Biochemist: The target is a DUF4826 domain-containing protein from Caulobacteraceae, possibly just one domain of it: MTDQDEEAWCDARRSEVVEYLDRASLHHGEIGEWPAWHIAPYVSLWAIESVIAPGSVGWWALCGDLPTDYCAANDCRSPREAVAKIARTWLKSVAETAPDDTTLQGLGLDASLGPMLTSRANALLDWERDPAIWAEDR

The starting binder is a nanobody: QVKLEESGGGLVQAGGSLRLSCAASGRTRRINRMGWFRQTPGKERELVAAIRWRRDKTHYADSVKGRFTISRDNAKSTVYLQMNSLKPEDTAVYYCAAFSLDYGQDYWGPGTQVTVSS

Numbering is sequential along each chain. What is the site like?

Structural biologist: Largely acidic. The target's D3, E6, E30, E33 and E136 face arginines in the binder's CDR1 and CDR2, while CDR3 lies against the target's A36, A47, V57 and W60. All structures and outcomes here are computed, not measured.

Biochemist: What does R29E in CDR1 do?

Structural biologist: It is predicted to destabilize the complex greatly. R29 forms salt bridges with the target's D3 and E6 and rests on its W34. With glutamate, no reliable binding mode emerges, probably because acid now faces acid.

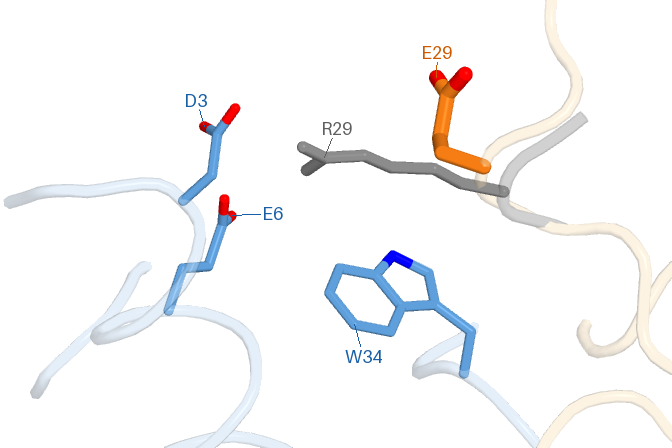
R29E laid onto the earlier pose near target D3, E6 and W34, with the old side chain gray, the new one orange and target residues blue. The close-ups each come from a single predicted structure, whose polar contacts are dashed; the text counts only contacts that most of the models share.

Biochemist: And R27N in CDR1 with L101M in CDR3?

Structural biologist: The pair is predicted to destabilize the complex. In the baseline, our best design so far, R27 pairs with target E136, and L101 sits against target A47, E49 and V57. The new design cannot be placed with confidence, and either substitution could be responsible.

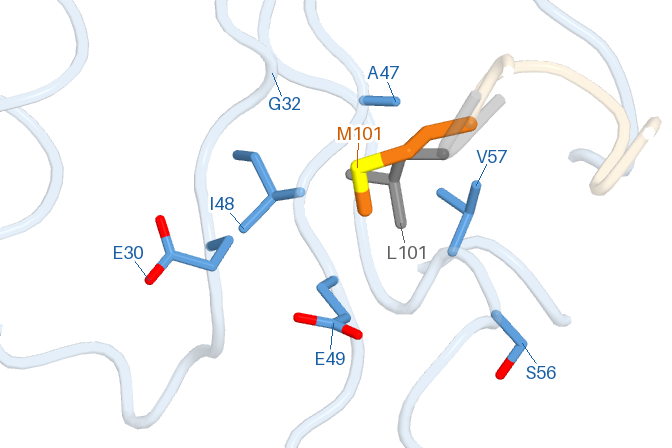
L101M near target A47, E49 and V57.

Biochemist: What about R27K with N32D, both in CDR1?

Structural biologist: Together they are predicted to stabilize the complex, and become the baseline. Lysine keeps the positive charge but pairs with target D137 instead of E136. Where N32 only grazed the target, D32 lies against its E33 and hydrogen-bonds to that backbone. Either change may supply the gain.

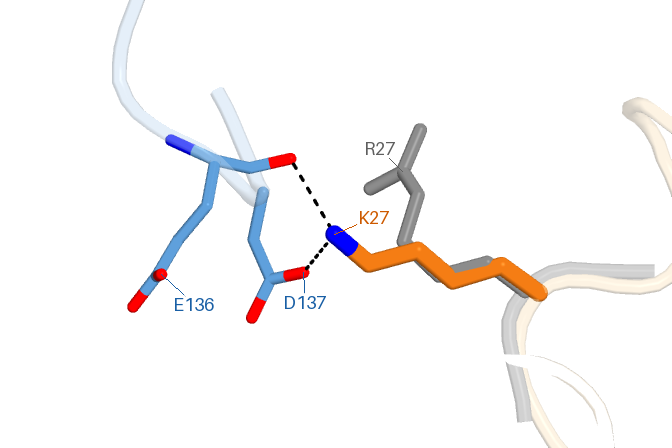
R27K beside target E136 and D137.

Biochemist: How does D102E in CDR3 fare?

Structural biologist: Predicted stability is essentially unchanged, so D102 stays. Aspartate touches target A36 and W60, glutamate only A36. Both put a negative charge against a mostly nonpolar surface.

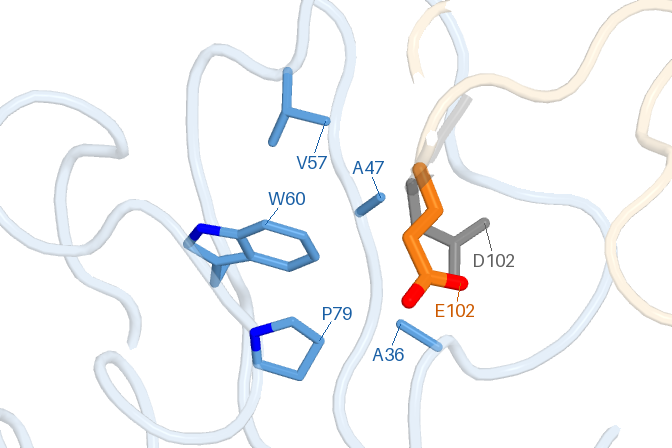
D102E near target A36 and W60.

Biochemist: And R33L in CDR1 with R52K in CDR2?

Structural biologist: The model predicts little difference, and the baseline stands. L33 gives up arginine's salt bridges to target E30 and E49, while K52 preserves those that R52 makes to target E30 and E33. The bridges from position 33 may be dispensable, though the two effects could offset each other.

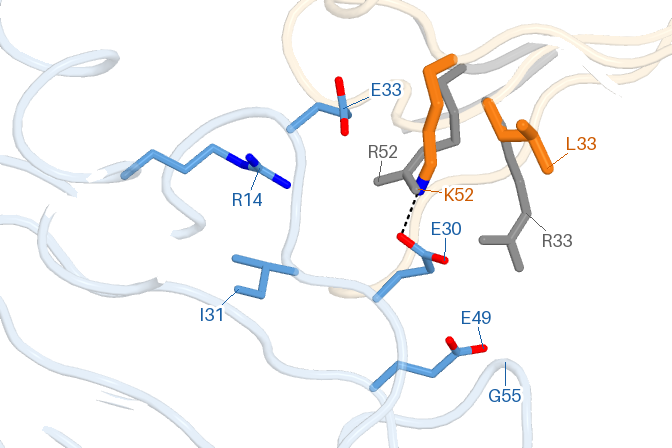
R52K and R33L near target E30, E33 and E49.

Biochemist: What happens with R30M in CDR1?

Structural biologist: That is predicted to destabilize the complex. R30 hydrogen-bonds to the backbone of target A36, which methionine's side chain merely brushes. The binder shifts, and its D32 loses hold of target E33, so R30 may help set the loop's position.

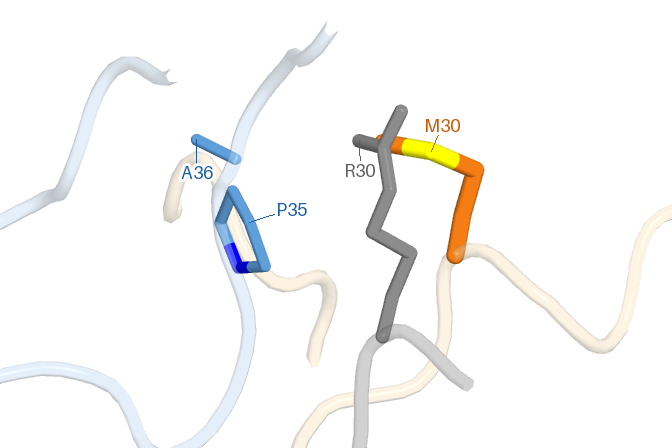
R30M beside target P35 and A36.

Biochemist: And S100R in CDR3?

Structural biologist: It is predicted to stabilize the complex and is carried forward. Serine has no persistent contact, whereas arginine reaches the backbone of target D137 with a hydrogen bond. The binder's Y103 also settles against target P79, although its F99 leaves target G55. A long, positive side chain plausibly suits this acidic tail.

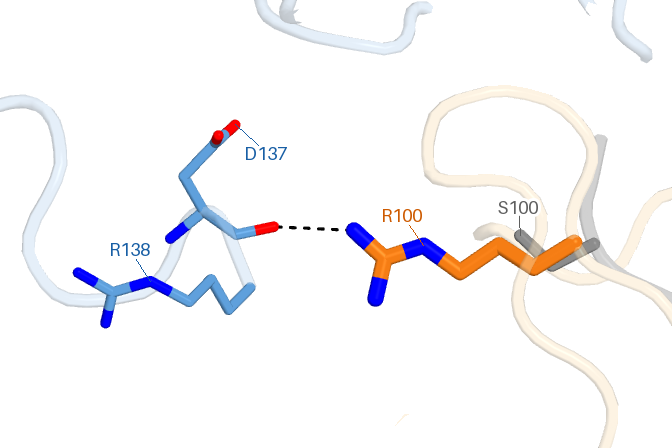
S100R near target D137 and R138.

Biochemist: What does D102A do?

Structural biologist: It is predicted to stabilize the complex greatly, giving a new baseline. Alanine touches the same target residues, A36 and W60. The likely benefit is no longer having to strip water from a carboxylate there, a cost glutamate would share. Nearby, the binder's K27 pairs with target E136, R100 bonds to the target's A36 backbone, and R30 moves from that backbone to R138's.

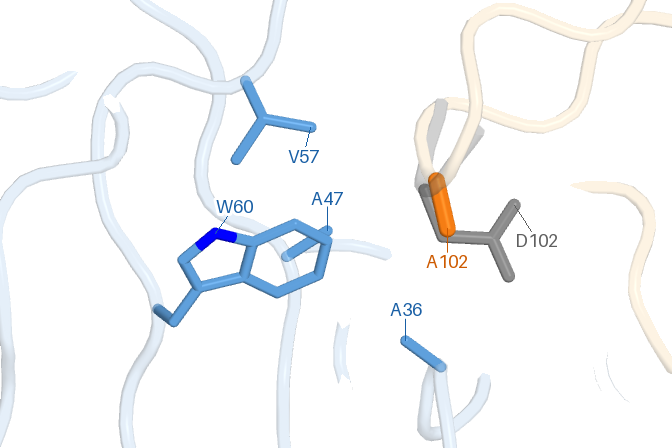
D102A near target A36, A47, V57 and W60.

Biochemist: How about L101G with A102Q?

Structural biologist: This design is predicted to destabilize the complex severely. L101 covers target A47 through E49 and G55 through V57, while A102 meets A36 and W60. After the changes, there is no dependable pose. Glycine removes the packing side chain and glutamine adds polar bulk, but their effects cannot be separated.

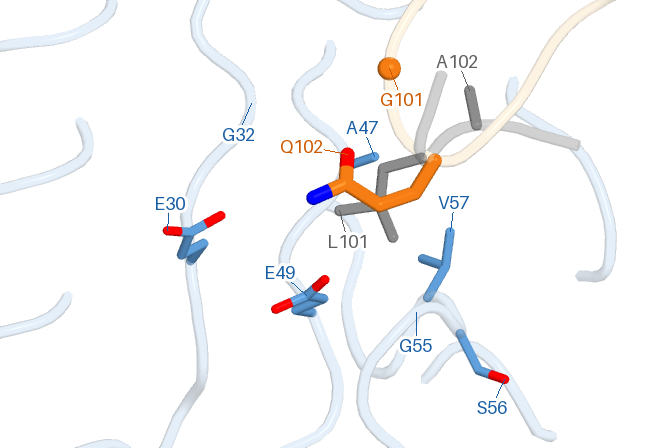
L101G and A102Q, with target A47, E49 and V57.

Biochemist: And R29H with Y103K, in CDR1 and CDR3?

Structural biologist: They are predicted to destabilize the complex sharply. Histidine still touches target W34 but lacks R29's salt bridges, now to E6 and E7. Y103 lies against target S78, P79, D137 and R138 and hydrogen-bonds to D137, whereas lysine finds no lasting partner. The binder's R100 also loses its backbone bonds. Both substitutions could contribute.

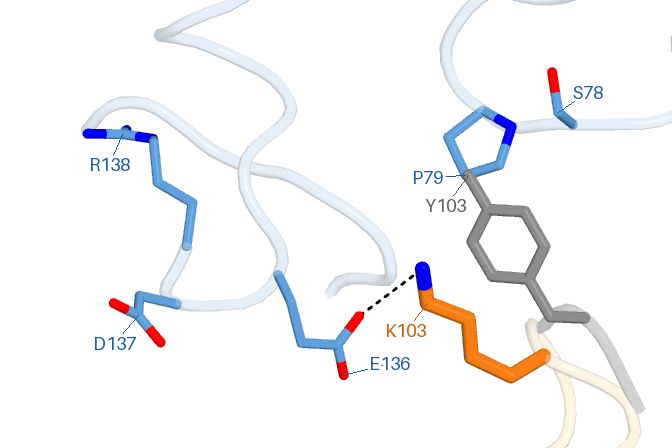
Y103K near target S78, P79, D137 and R138.

Biochemist: What does R30W do?

Structural biologist: Tryptophan is predicted to destabilize the complex. In this baseline, R30 hydrogen-bonds to the backbone of target E136, D137 and R138. The ring rests on target W34 instead, and the binder's K27 loses its salt bridge. Aromatic packing apparently cannot replace that network.

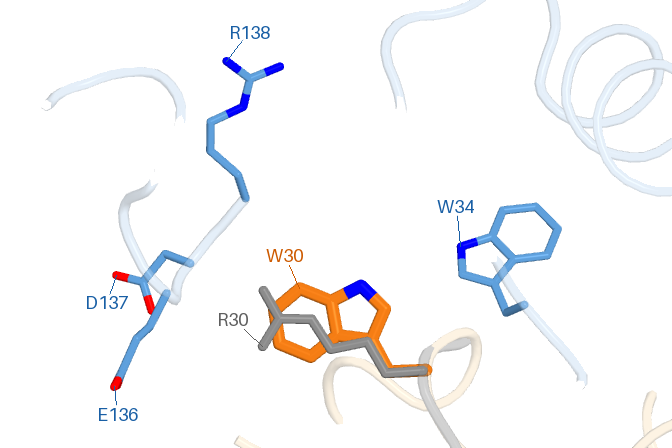
R30W near target W34, E136, D137 and R138.

Biochemist: And R30L?

Structural biologist: Leucine is predicted to destabilize the complex by a wide margin. It touches target D137, but its side chain cannot make arginine's hydrogen bonds. The binder's K27 and R54 also lose salt bridges to target E136 and E7. With methionine and tryptophan, this suggests the position needs a long hydrogen-bond donor.

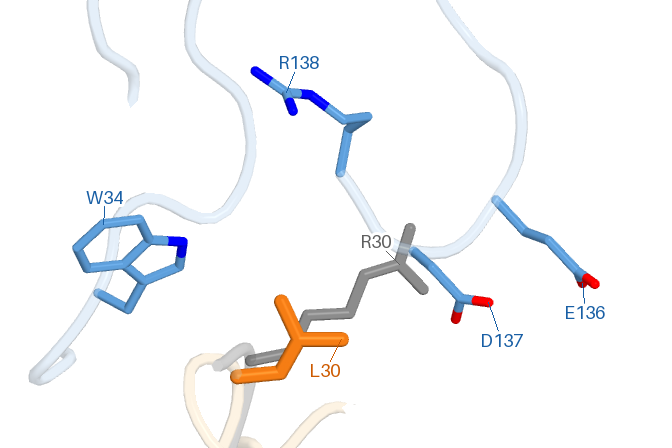
R30L near target W34, E136, D137 and R138.

Biochemist: What about R55K in CDR2?

Structural biologist: It is predicted to destabilize the complex. R55 makes a salt bridge and a backbone hydrogen bond with target E33, and lies against target R14 despite their like charges. Lysine keeps only the unfavorable proximity to R14. Arginine's flat, branched tip probably matters beyond its charge.

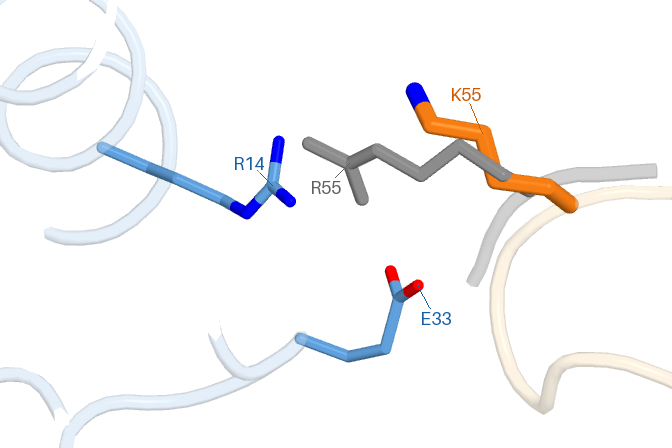
R55K beside target R14 and E33.

Biochemist: And K27L with Y103N?

Structural biologist: These two are predicted to destabilize the complex. Leucine drops the salt bridge to target E136, and asparagine loses tyrosine's contacts around target P79 and D137. Neither finds a steady replacement, and the comparison cannot say which loss matters more.

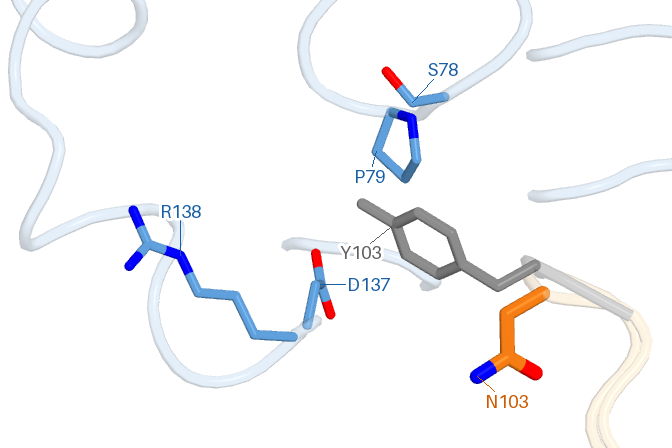
Y103N near target S78, P79, D137 and R138.

Biochemist: How does R33K fare?

Structural biologist: It is predicted to leave stability about the same, so R33 remains. The salt bridge to target E49 disappears, and the binder's R52 trades its bridge to target E30 for a bond to the I31 backbone. As with leucine, losing R33's contact seems to cost little.

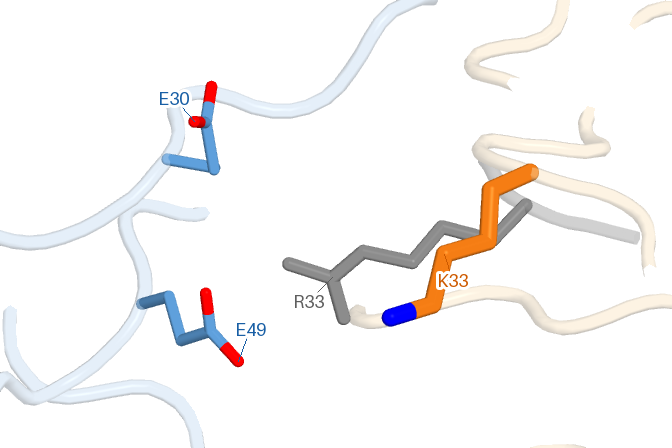
R33K near target E30 and E49.

Biochemist: Which design is best overall?

Structural biologist: The one carrying R27K, N32D, S100R and D102A. Its interface is confidently modelled, and its complex is predicted to be far more stable than the starting one.

Its sequence is: QVKLEESGGGLVQAGGSLRLSCAASGKTRRIDRMGWFRQTPGKERELVAAIRWRRDKTHYADSVKGRFTISRDNAKSTVYLQMNSLKPEDTAVYYCAAFRLAYGQDYWGPGTQVTVSS

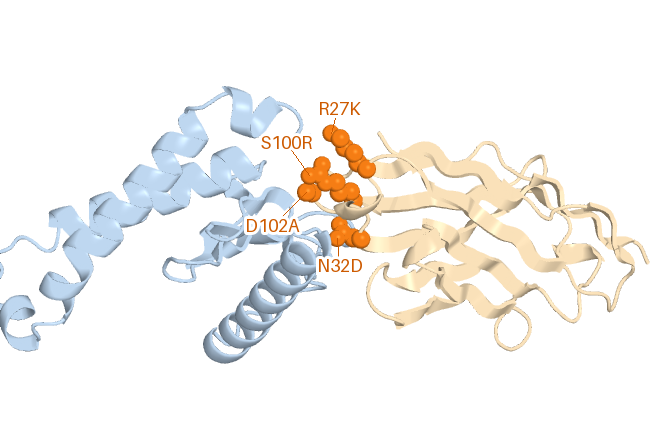
The final complex, with the target pale blue, the binder pale orange and side chains that differ from the start as orange spheres.

Biochemist: So what does this target want from a binder?

Structural biologist: The predictions favor arginine at binder position 29 for the target's acidic helix, at 55 for its E33, and at 30 and 100 for the backbone of its tail. Beside target A36 and W60, they favor small, nonpolar alanine at 102. They also support K27, D32, leucine at 101 and tyrosine at 103, though only through paired substitutions. Position 33 looks tolerant. They argue against acids at 29 or 102, hydrophobic replacements at 30, and assuming that lysine can stand in for arginine at 55.